# Reading substitutions in a minibinder against an Acinetobacter mobilization protein

The target is a mobilization protein from Acinetobacter.

Target sequence: MGVESLDQKIAKQEERLKQLKAQKQAVIAREKKKQSEQQRKEDTRRKILLGSYLIKKKENEQDKEKILAELNEYLTEDRDRKLFNL

Starting binder sequence: SEEEFKEDVEEFVELILKVKELIEEDDEENEEEIQKLLEKAIKVLEKIFEKAINSEEYLDELVEKFDKAEKKSDNPPLFWLIILYLMLNAKQ

Computed backbone of the complex, before any changes:
């Protein structure tokens, strides 16, 4: 077996290793994307449930006015305050 | 029915995205239209939230649609701020 034939075998194994590393990175990327998508959906679910709690919790205009006063201090953009007539 | 819920959620999402566009234009001439759309959206929100709270299947559908709409809006903070406004004005 000559030196040139061994070089060819080495190059073939290096290419297979490169392909396996690429496959590994693709799997890792897919898993990270799935985890990120699941987290976004859980956050959306939390916001919806908190919103339904808010609807039930506020009983009168005084509760609403208190929330709006706190929003006025919390919000930093005038355009956002304008949405709430603040 | 499931079909009615899907139609209501689609209507709600379209209303939110339209309100978002009008707010981003920052034009005082849009203010009356924004208020009309918000009033309509409040009524639709009351309907879809009542169903979603009482059914895991409807809640999952609402979560999917809101997630997609938030992404499509390209402005998640404003998207949720509009929804917060609606929640503050919605009734049990």
């Amino acid at each position: 077996m000559g030196v040139e034939s061994l070089d060819q075998k080495i190059a073939k194994q290096e290419e297979r290793l490169k392909q396996l590393k690429a496959q590994k990175q693709a799997v890792i990327a897919r898993e990270k994307k799935k985890q990120s998508e699941q987290q976004r959906k859980e956050d959306t679910r939390r916001k919806i449930l908190l919103g339904s709690y808010l609807i039930k919790k506020k009983e009168n205009e005084q509760d609403k006015e208190k929330i709006l006063a706190e929003l006025n201090e919390y919000l930093t953009e005038d355009r956002d305050r304008k949405l709430f007539n603040l | 029915s499931e079909e009615e819920f899907k139609e209501d959620v689609e209507e709600f999402v379209e209303l939110i995205l339209k309100v978002k566009e009008l707010i981003e234009e920052d034009d005082e001439e849009n203010e009356e239209e924004i208020q009309k759309l918000l009033e309509k959206a409040i009524k639709v929100l009351e309907k879809i939230f009542e169903k979603a709270i009482n059914s895991e299947e409807y809640l999952d559908e609402l979560v999917e649609k809101f997630d997609k709409a938030e992404k499509k809006s390209d402005n998640p903070p404003l998207f949720w701020l509009i929804i917060l406004y609606l929640m503050l004005n919605a009734k049990q």

Every structure and binding outcome here comes from computation, not from measurement.

## Round 1: E70W

Does E70W make this design a weaker binder of the target?

Prediction: No, binding is essentially unchanged.

On binder helix 3, Glu70 only grazes the target's Arg40, Thr44 and Lys47. Tryptophan rests against Arg40 and hydrogen-bonds to Thr44, but binder Leu81 loses its packing with target Leu83, which may cancel the gain. The starting design remains the current lead.

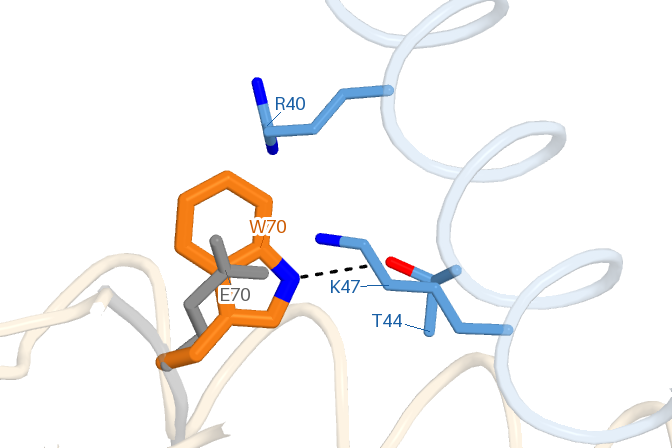
E70W, with the old side chain in gray, the new one in orange, and target Arg40, Thr44 and Lys47 in blue. The close-ups each come from a single predicted structure, whose polar contacts are dashed; a bond that most other predictions lack is treated as absent in the text.

## Round 2: I82E

Would the I82E variant bind less well than the current lead?

Prediction: Yes, far less well.

Ile82, on binder helix 4, only brushes target Leu83, yet the variant has no reliable bound arrangement. So light a contact cannot explain this; perhaps the new charge disturbs the binder's own packing. Isoleucine stays.

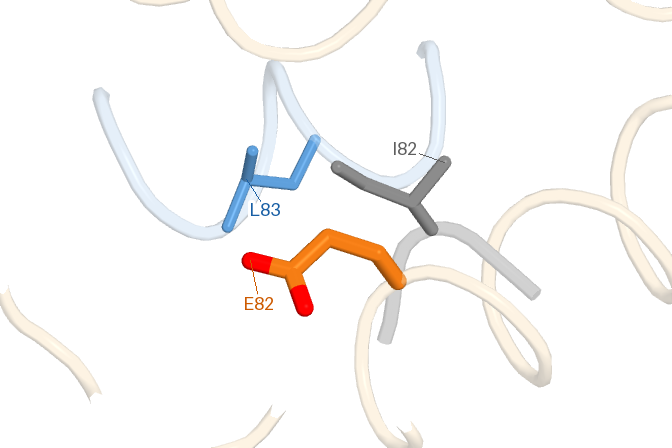
I82E beside target Leu83.

## Round 3: W80Q and L84I

How would W80Q with L84I change engagement with the target?

Prediction: The pair greatly weakens it.

On binder helix 4, Trp80 lies against target Thr44 and Lys47, and Leu84 against target Leu71 and Phe84. The variant cannot be placed with confidence. Losing the broad ring or shifting the aliphatic branch could each spoil the fit, and neither substitution is kept.

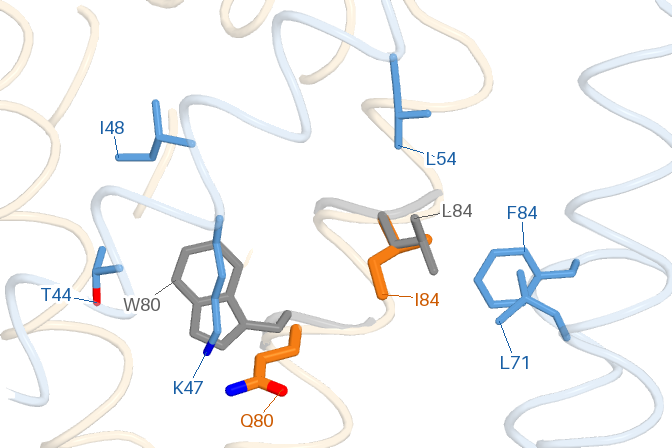
W80Q and L84I among target residues including Thr44, Lys47, Leu71 and Phe84.

## Round 4: E56D and D67S

Does the variant with E56D and D67S retain less affinity than the current lead?

Prediction: No, it retains about the same.

Binder helix 3 gives up salt bridges at both positions. The shorter Asp56 no longer holds target Arg45, while Ser67 trades its bridge to target Arg40 for a hydrogen bond and meets Thr44. New contacts from binder Glu70 to target Lys47 and binder Leu81 to target Leu75 may compensate. The lead is unchanged.

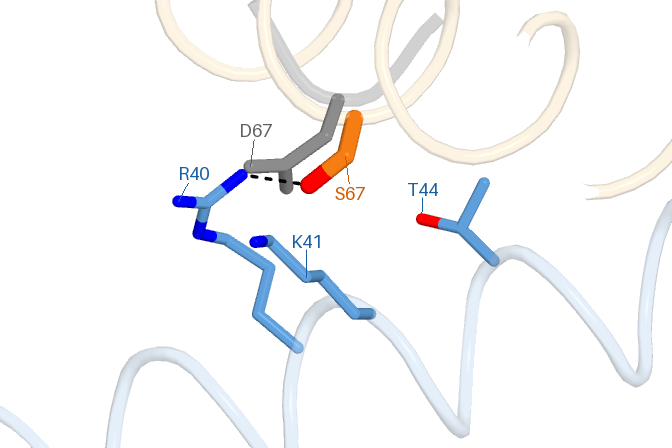
D67S with target Arg40, Lys41 and Thr44.

## Round 5: D26Q

True or false: with D26Q, the binder no longer binds as well as the current lead.

Prediction: False; it binds about as well.

This binder loop residue skims target Arg79 whether charged or neutral, suggesting its charge matters little. Binder Leu81 gains contact with target Leu75, without evident benefit. Asp26 stays.

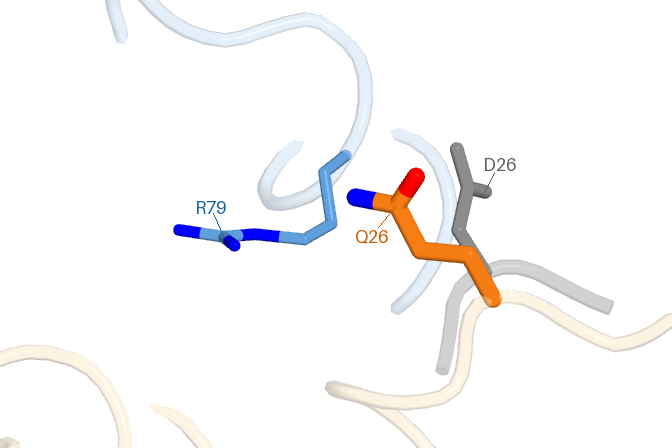
D26Q near target Arg79.

## Round 6: E64D and L84K

Do E64D and L84K make this a weaker binder?

Prediction: Yes, much weaker.

Binder Glu64, on helix 3, forms a salt bridge with target Lys41, while binder Leu84 meets target Leu71 and Phe84. No dependable complex emerges for the variant, which is dropped. Burying lysine among nonpolar groups is a plausible cause, though this round cannot separate the substitutions.

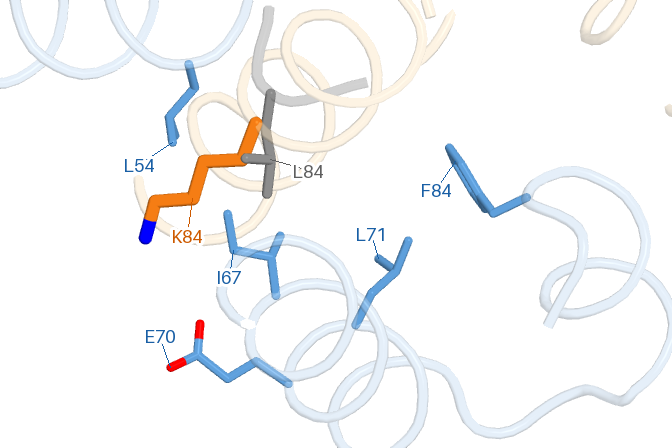
L84K among target Leu54, Ile67, Glu70, Leu71 and Phe84.

## Round 7: L84W

Would the L84W variant bind less well than the current lead?

Prediction: Yes, by a wide margin.

Tryptophan is hydrophobic, but with it replacing leucine opposite target Leu71 and Phe84, the binder finds no convincing placement. Together with the isoleucine and lysine variants, this suggests a site selective for shape as well as nonpolar character. Leu84 stays.

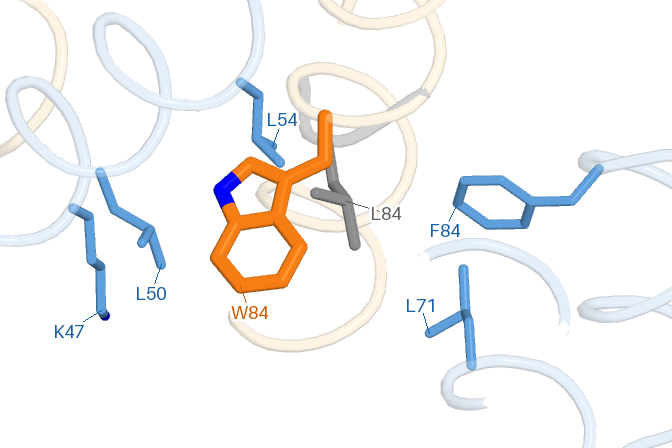
L84W among target Lys47, Leu50, Leu54, Leu71 and Phe84.

## Round 8: E2K

How would E2K change the binder's engagement with the target?

Prediction: It strengthens engagement.

Position 2, on binder helix 1, makes no lasting target contact as either glutamate or lysine, so the contacts do not explain the gain. The E2K variant becomes the current lead.

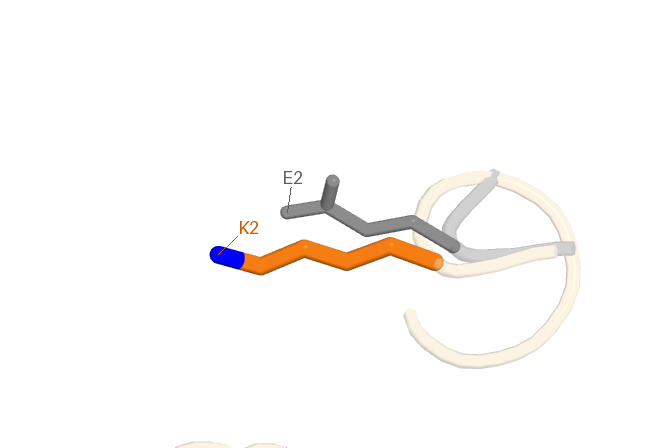
E2K, with no target residue close enough to draw.

## Round 9: L81M and N89S

Does the variant with L81M and N89S retain less affinity than the current lead?

Prediction: Yes, it retains far less.

On binder helix 4, Leu81 nestles among target Leu75, Asp80, Leu83 and Phe84; unbranched methionine lets go of Leu83. Along the same helix, Asn89 grazes target Lys58, and serine grazes Lys58 and Lys64. The lost packing seems the likelier cause, but it is not isolated. Both substitutions are discarded.

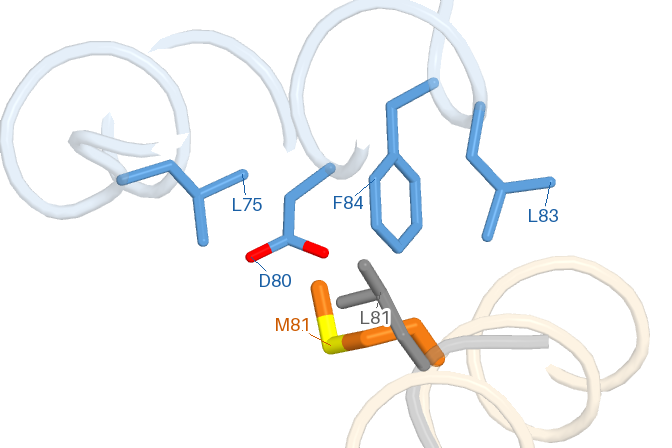
L81M with target Leu75, Asp80, Leu83 and Phe84.

## Round 10: A90G

True or false: with A90G, the binder no longer binds as well as the current lead.

Prediction: True, it binds less well.

In the binder's terminal loop, glycine keeps the backbone hydrogen bond to target Lys58 but lacks the methyl group that meets Ile55. Binder Phe49 and Val63 also lose packing with target Ser52 and Ile48, respectively. Alanine may help seat the binder, and it stays.

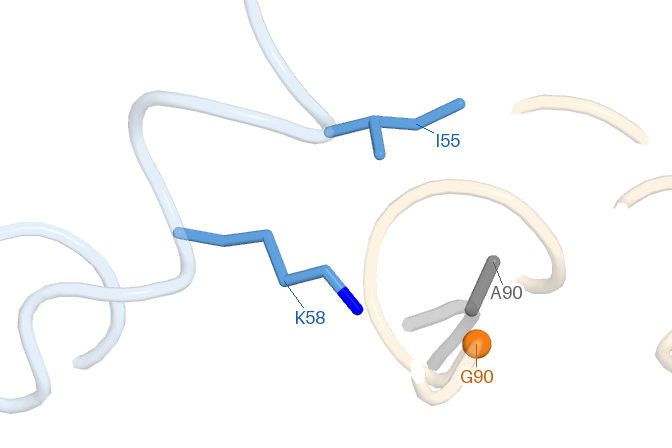
A90G beside target Ile55 and Lys58.

## Round 11: V63R and Q92H

Do V63R and Q92H make this a weaker binder?

Prediction: Yes, far weaker.

Val63, on binder helix 3, fits among target Lys41, Thr44, Arg45 and Ile48, whereas the binder's terminal Gln92 hardly reaches target Ile55 and Glu59. The variant has no trustworthy binding geometry. A long cation crowded between basic residues is the likelier problem, although histidine may contribute. Neither is kept.

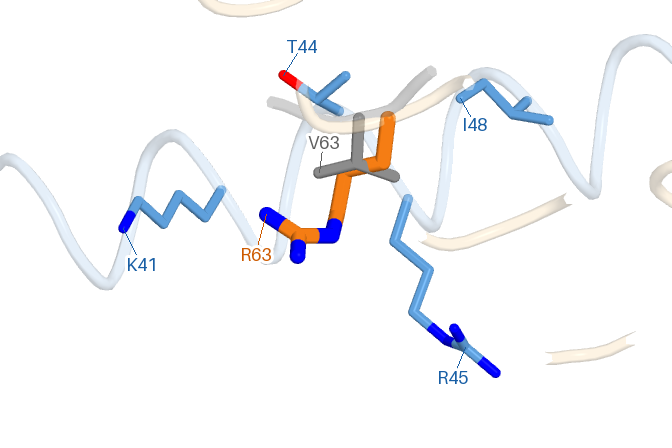
V63R among target Lys41, Thr44, Arg45 and Ile48.

## Round 12: L62Y

Would the L62Y variant bind less well than the current lead?

Prediction: Yes, much less well.

Both side chains reach target Ile48 from binder helix 3. With tyrosine, however, binder Glu64 loses its salt bridge to target Lys41, and binder Ala90 its packing with target Ile55. The larger ring may shift how the helices sit. Leu62 stays.

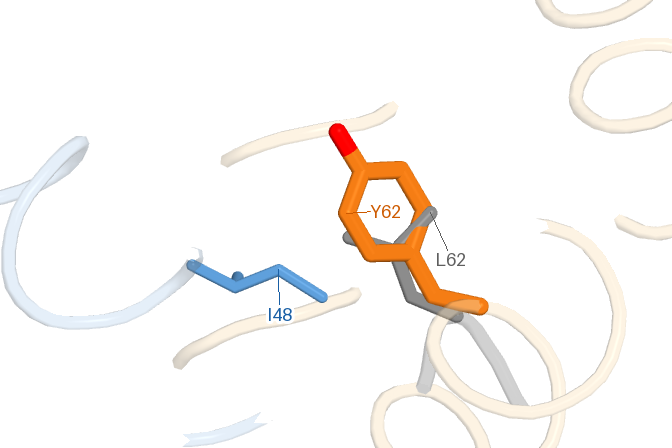
L62Y beside target Ile48.

## Round 13: Y85V

How would Y85V change engagement with the target?

Prediction: It weakens engagement.

On binder helix 4, valine still meets target Leu83 and Phe84, as tyrosine does, and binder Ile23 gains contact with Leu83. The contacts alone do not explain the decline, though valine probably covers less surface. Tyr85 stays.

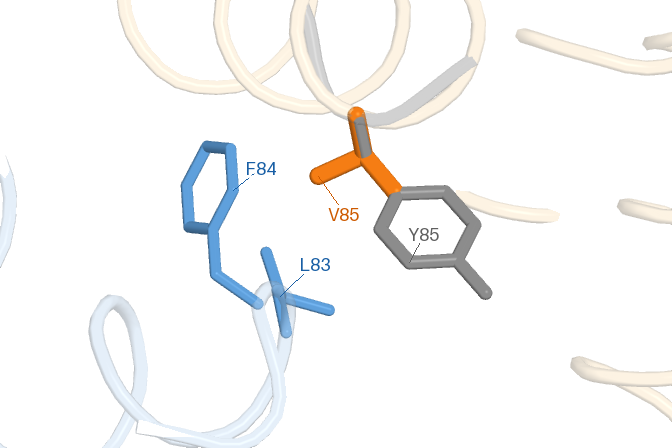
Y85V with target Leu83 and Phe84.

## Round 14: L78R

Does the L78R variant retain less affinity than the current lead?

Prediction: No, it holds more.

Leu78, on binder helix 4, has no regular target partner. Arginine forms salt bridges with target Glu77 and Asp80 and lies along Arg79, whose like charge is apparently outweighed. Binder Ile23 also gains packing with target Leu83, and binder Glu24 a backbone hydrogen bond to Arg79. L78R joins E2K in the current lead.

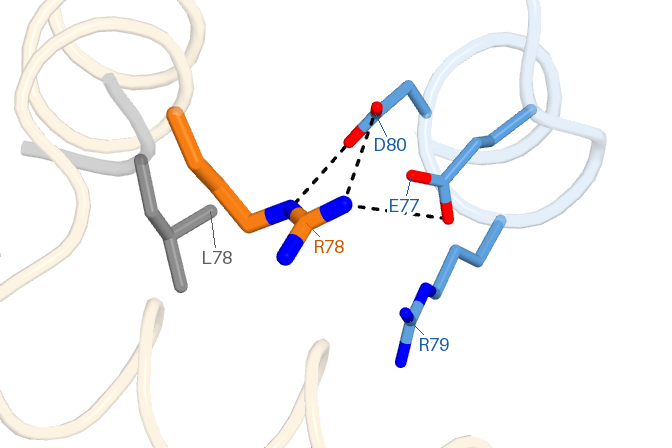
L78R with target Glu77, Arg79 and Asp80.

## Round 15: F49M and I53M

True or false: with F49M and I53M, the binder no longer binds as well as the current lead.

Prediction: False; it binds better now.

On binder helix 2, Met49 keeps phenylalanine's contacts with target Ile48 and Ser52 and adds Ile55. Met53 settles against target Leu49 and Ser52, where isoleucine only skims Ser52. Binder Gln92 shifts from target Ile55 to Lys56. Flexible methionines may follow this surface more closely, though neither can be credited alone. Both enter the current lead.

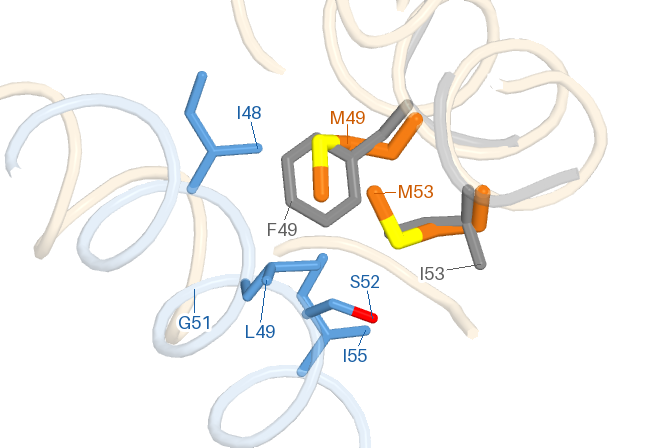
F49M and I53M with target Ile48, Leu49, Gly51, Ser52 and Ile55.

## Round 16: E64D

Does E64D make this a weaker binder?

Prediction: No, binding is about the same.

In the current lead, binder Glu64 only brushes target Lys41. Aspartate forms a salt bridge there, and binder Asp67 gains contact with target Thr44, to no clear advantage. This tolerance points toward L84K as the trouble in round 6. Glu64 stays.

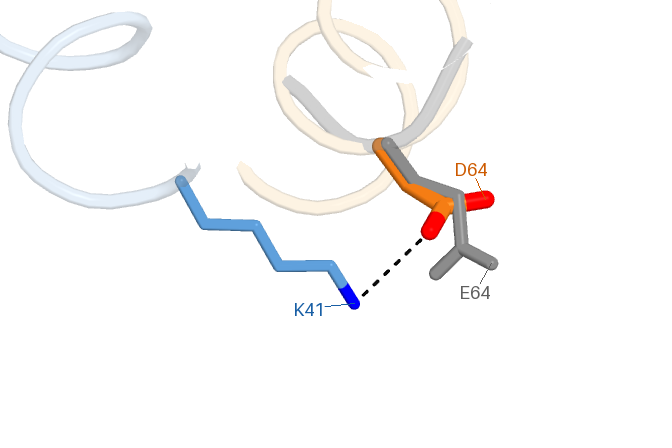
E64D beside target Lys41.

## Round 17: Q35K and K71Q

Would the variant with Q35K and K71Q bind less well than the current lead?

Prediction: No, about as well.

Position 35, on binder helix 2, has no stable target contact either way. On helix 3, Gln71 replaces a positive charge near target Arg40 with packing and a hydrogen bond. Despite that appealing chemistry, the lead is unchanged.

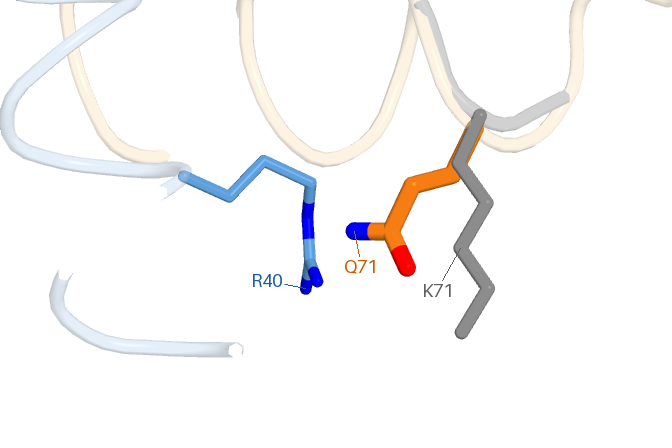
K71Q beside target Arg40.

## Round 18: K71Q

How would K71Q alone change engagement with the target?

Prediction: It leaves engagement about the same.

Binder Gln71 rests against target Arg40, now without the hydrogen bond. Both rounds suggest that lysine's like charge costs little, perhaps because water screens it. Lys71 stays.

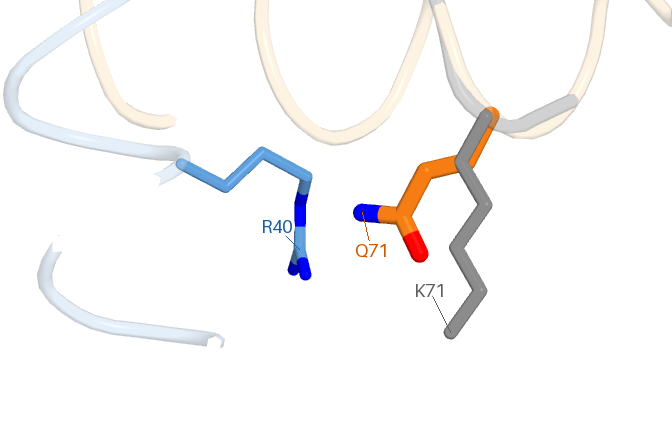
K71Q with target Arg40.

## The resulting design

The best design is the lead from round 15. It carries E2K, F49M, I53M and L78R, and is predicted to bind far better than the start, with a confidently modelled interface.

Final sequence: SKEEFKEDVEEFVELILKVKELIEEDDEENEEEIQKLLEKAIKVLEKIMEKAMNSEEYLDELVEKFDKAEKKSDNPPRFWLIILYLMLNAKQ

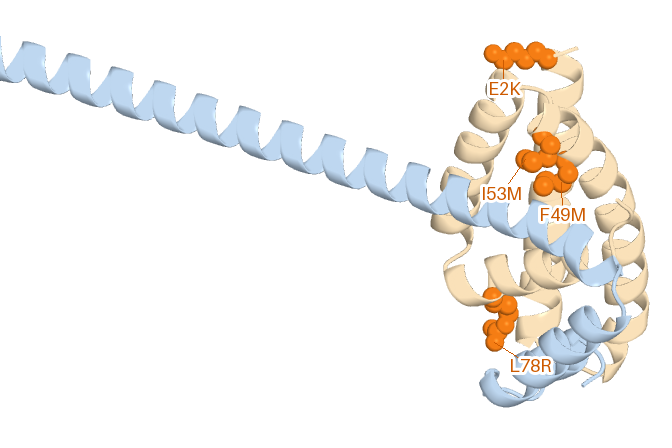
The final complex, with the target in pale blue, the binder in pale orange and the substituted side chains as orange spheres.

## What this target wants from a binder

The predictions favor closely fitted nonpolar side chains. On binder helix 4, that means leucines at 81 and 84 and a large ring at 85, covering target Leu71, Leu75, Leu83 and Phe84, with binder Trp80 against target Thr44 and Lys47. Along the target helix from Lys41 to Ile55, they favor binder Leu62, compact Val63, the Met49 and Met53 pair, and the methyl group of Ala90. The evidence for binder positions 49, 53, 63, 80 and 81 comes only from paired substitutions.

Among charges, the predictions favor arginine at binder position 78, facing target Glu77 and Asp80, and, for unexplained reasons, lysine at position 2. The substitutions tried at binder positions 56, 64, 67, 70 and 71 make little predicted difference. The changes to avoid are extra bulk at 62 or 84, smaller side chains at 85 or 90, a negative charge at 82, and probably a positive charge at 63 or 84.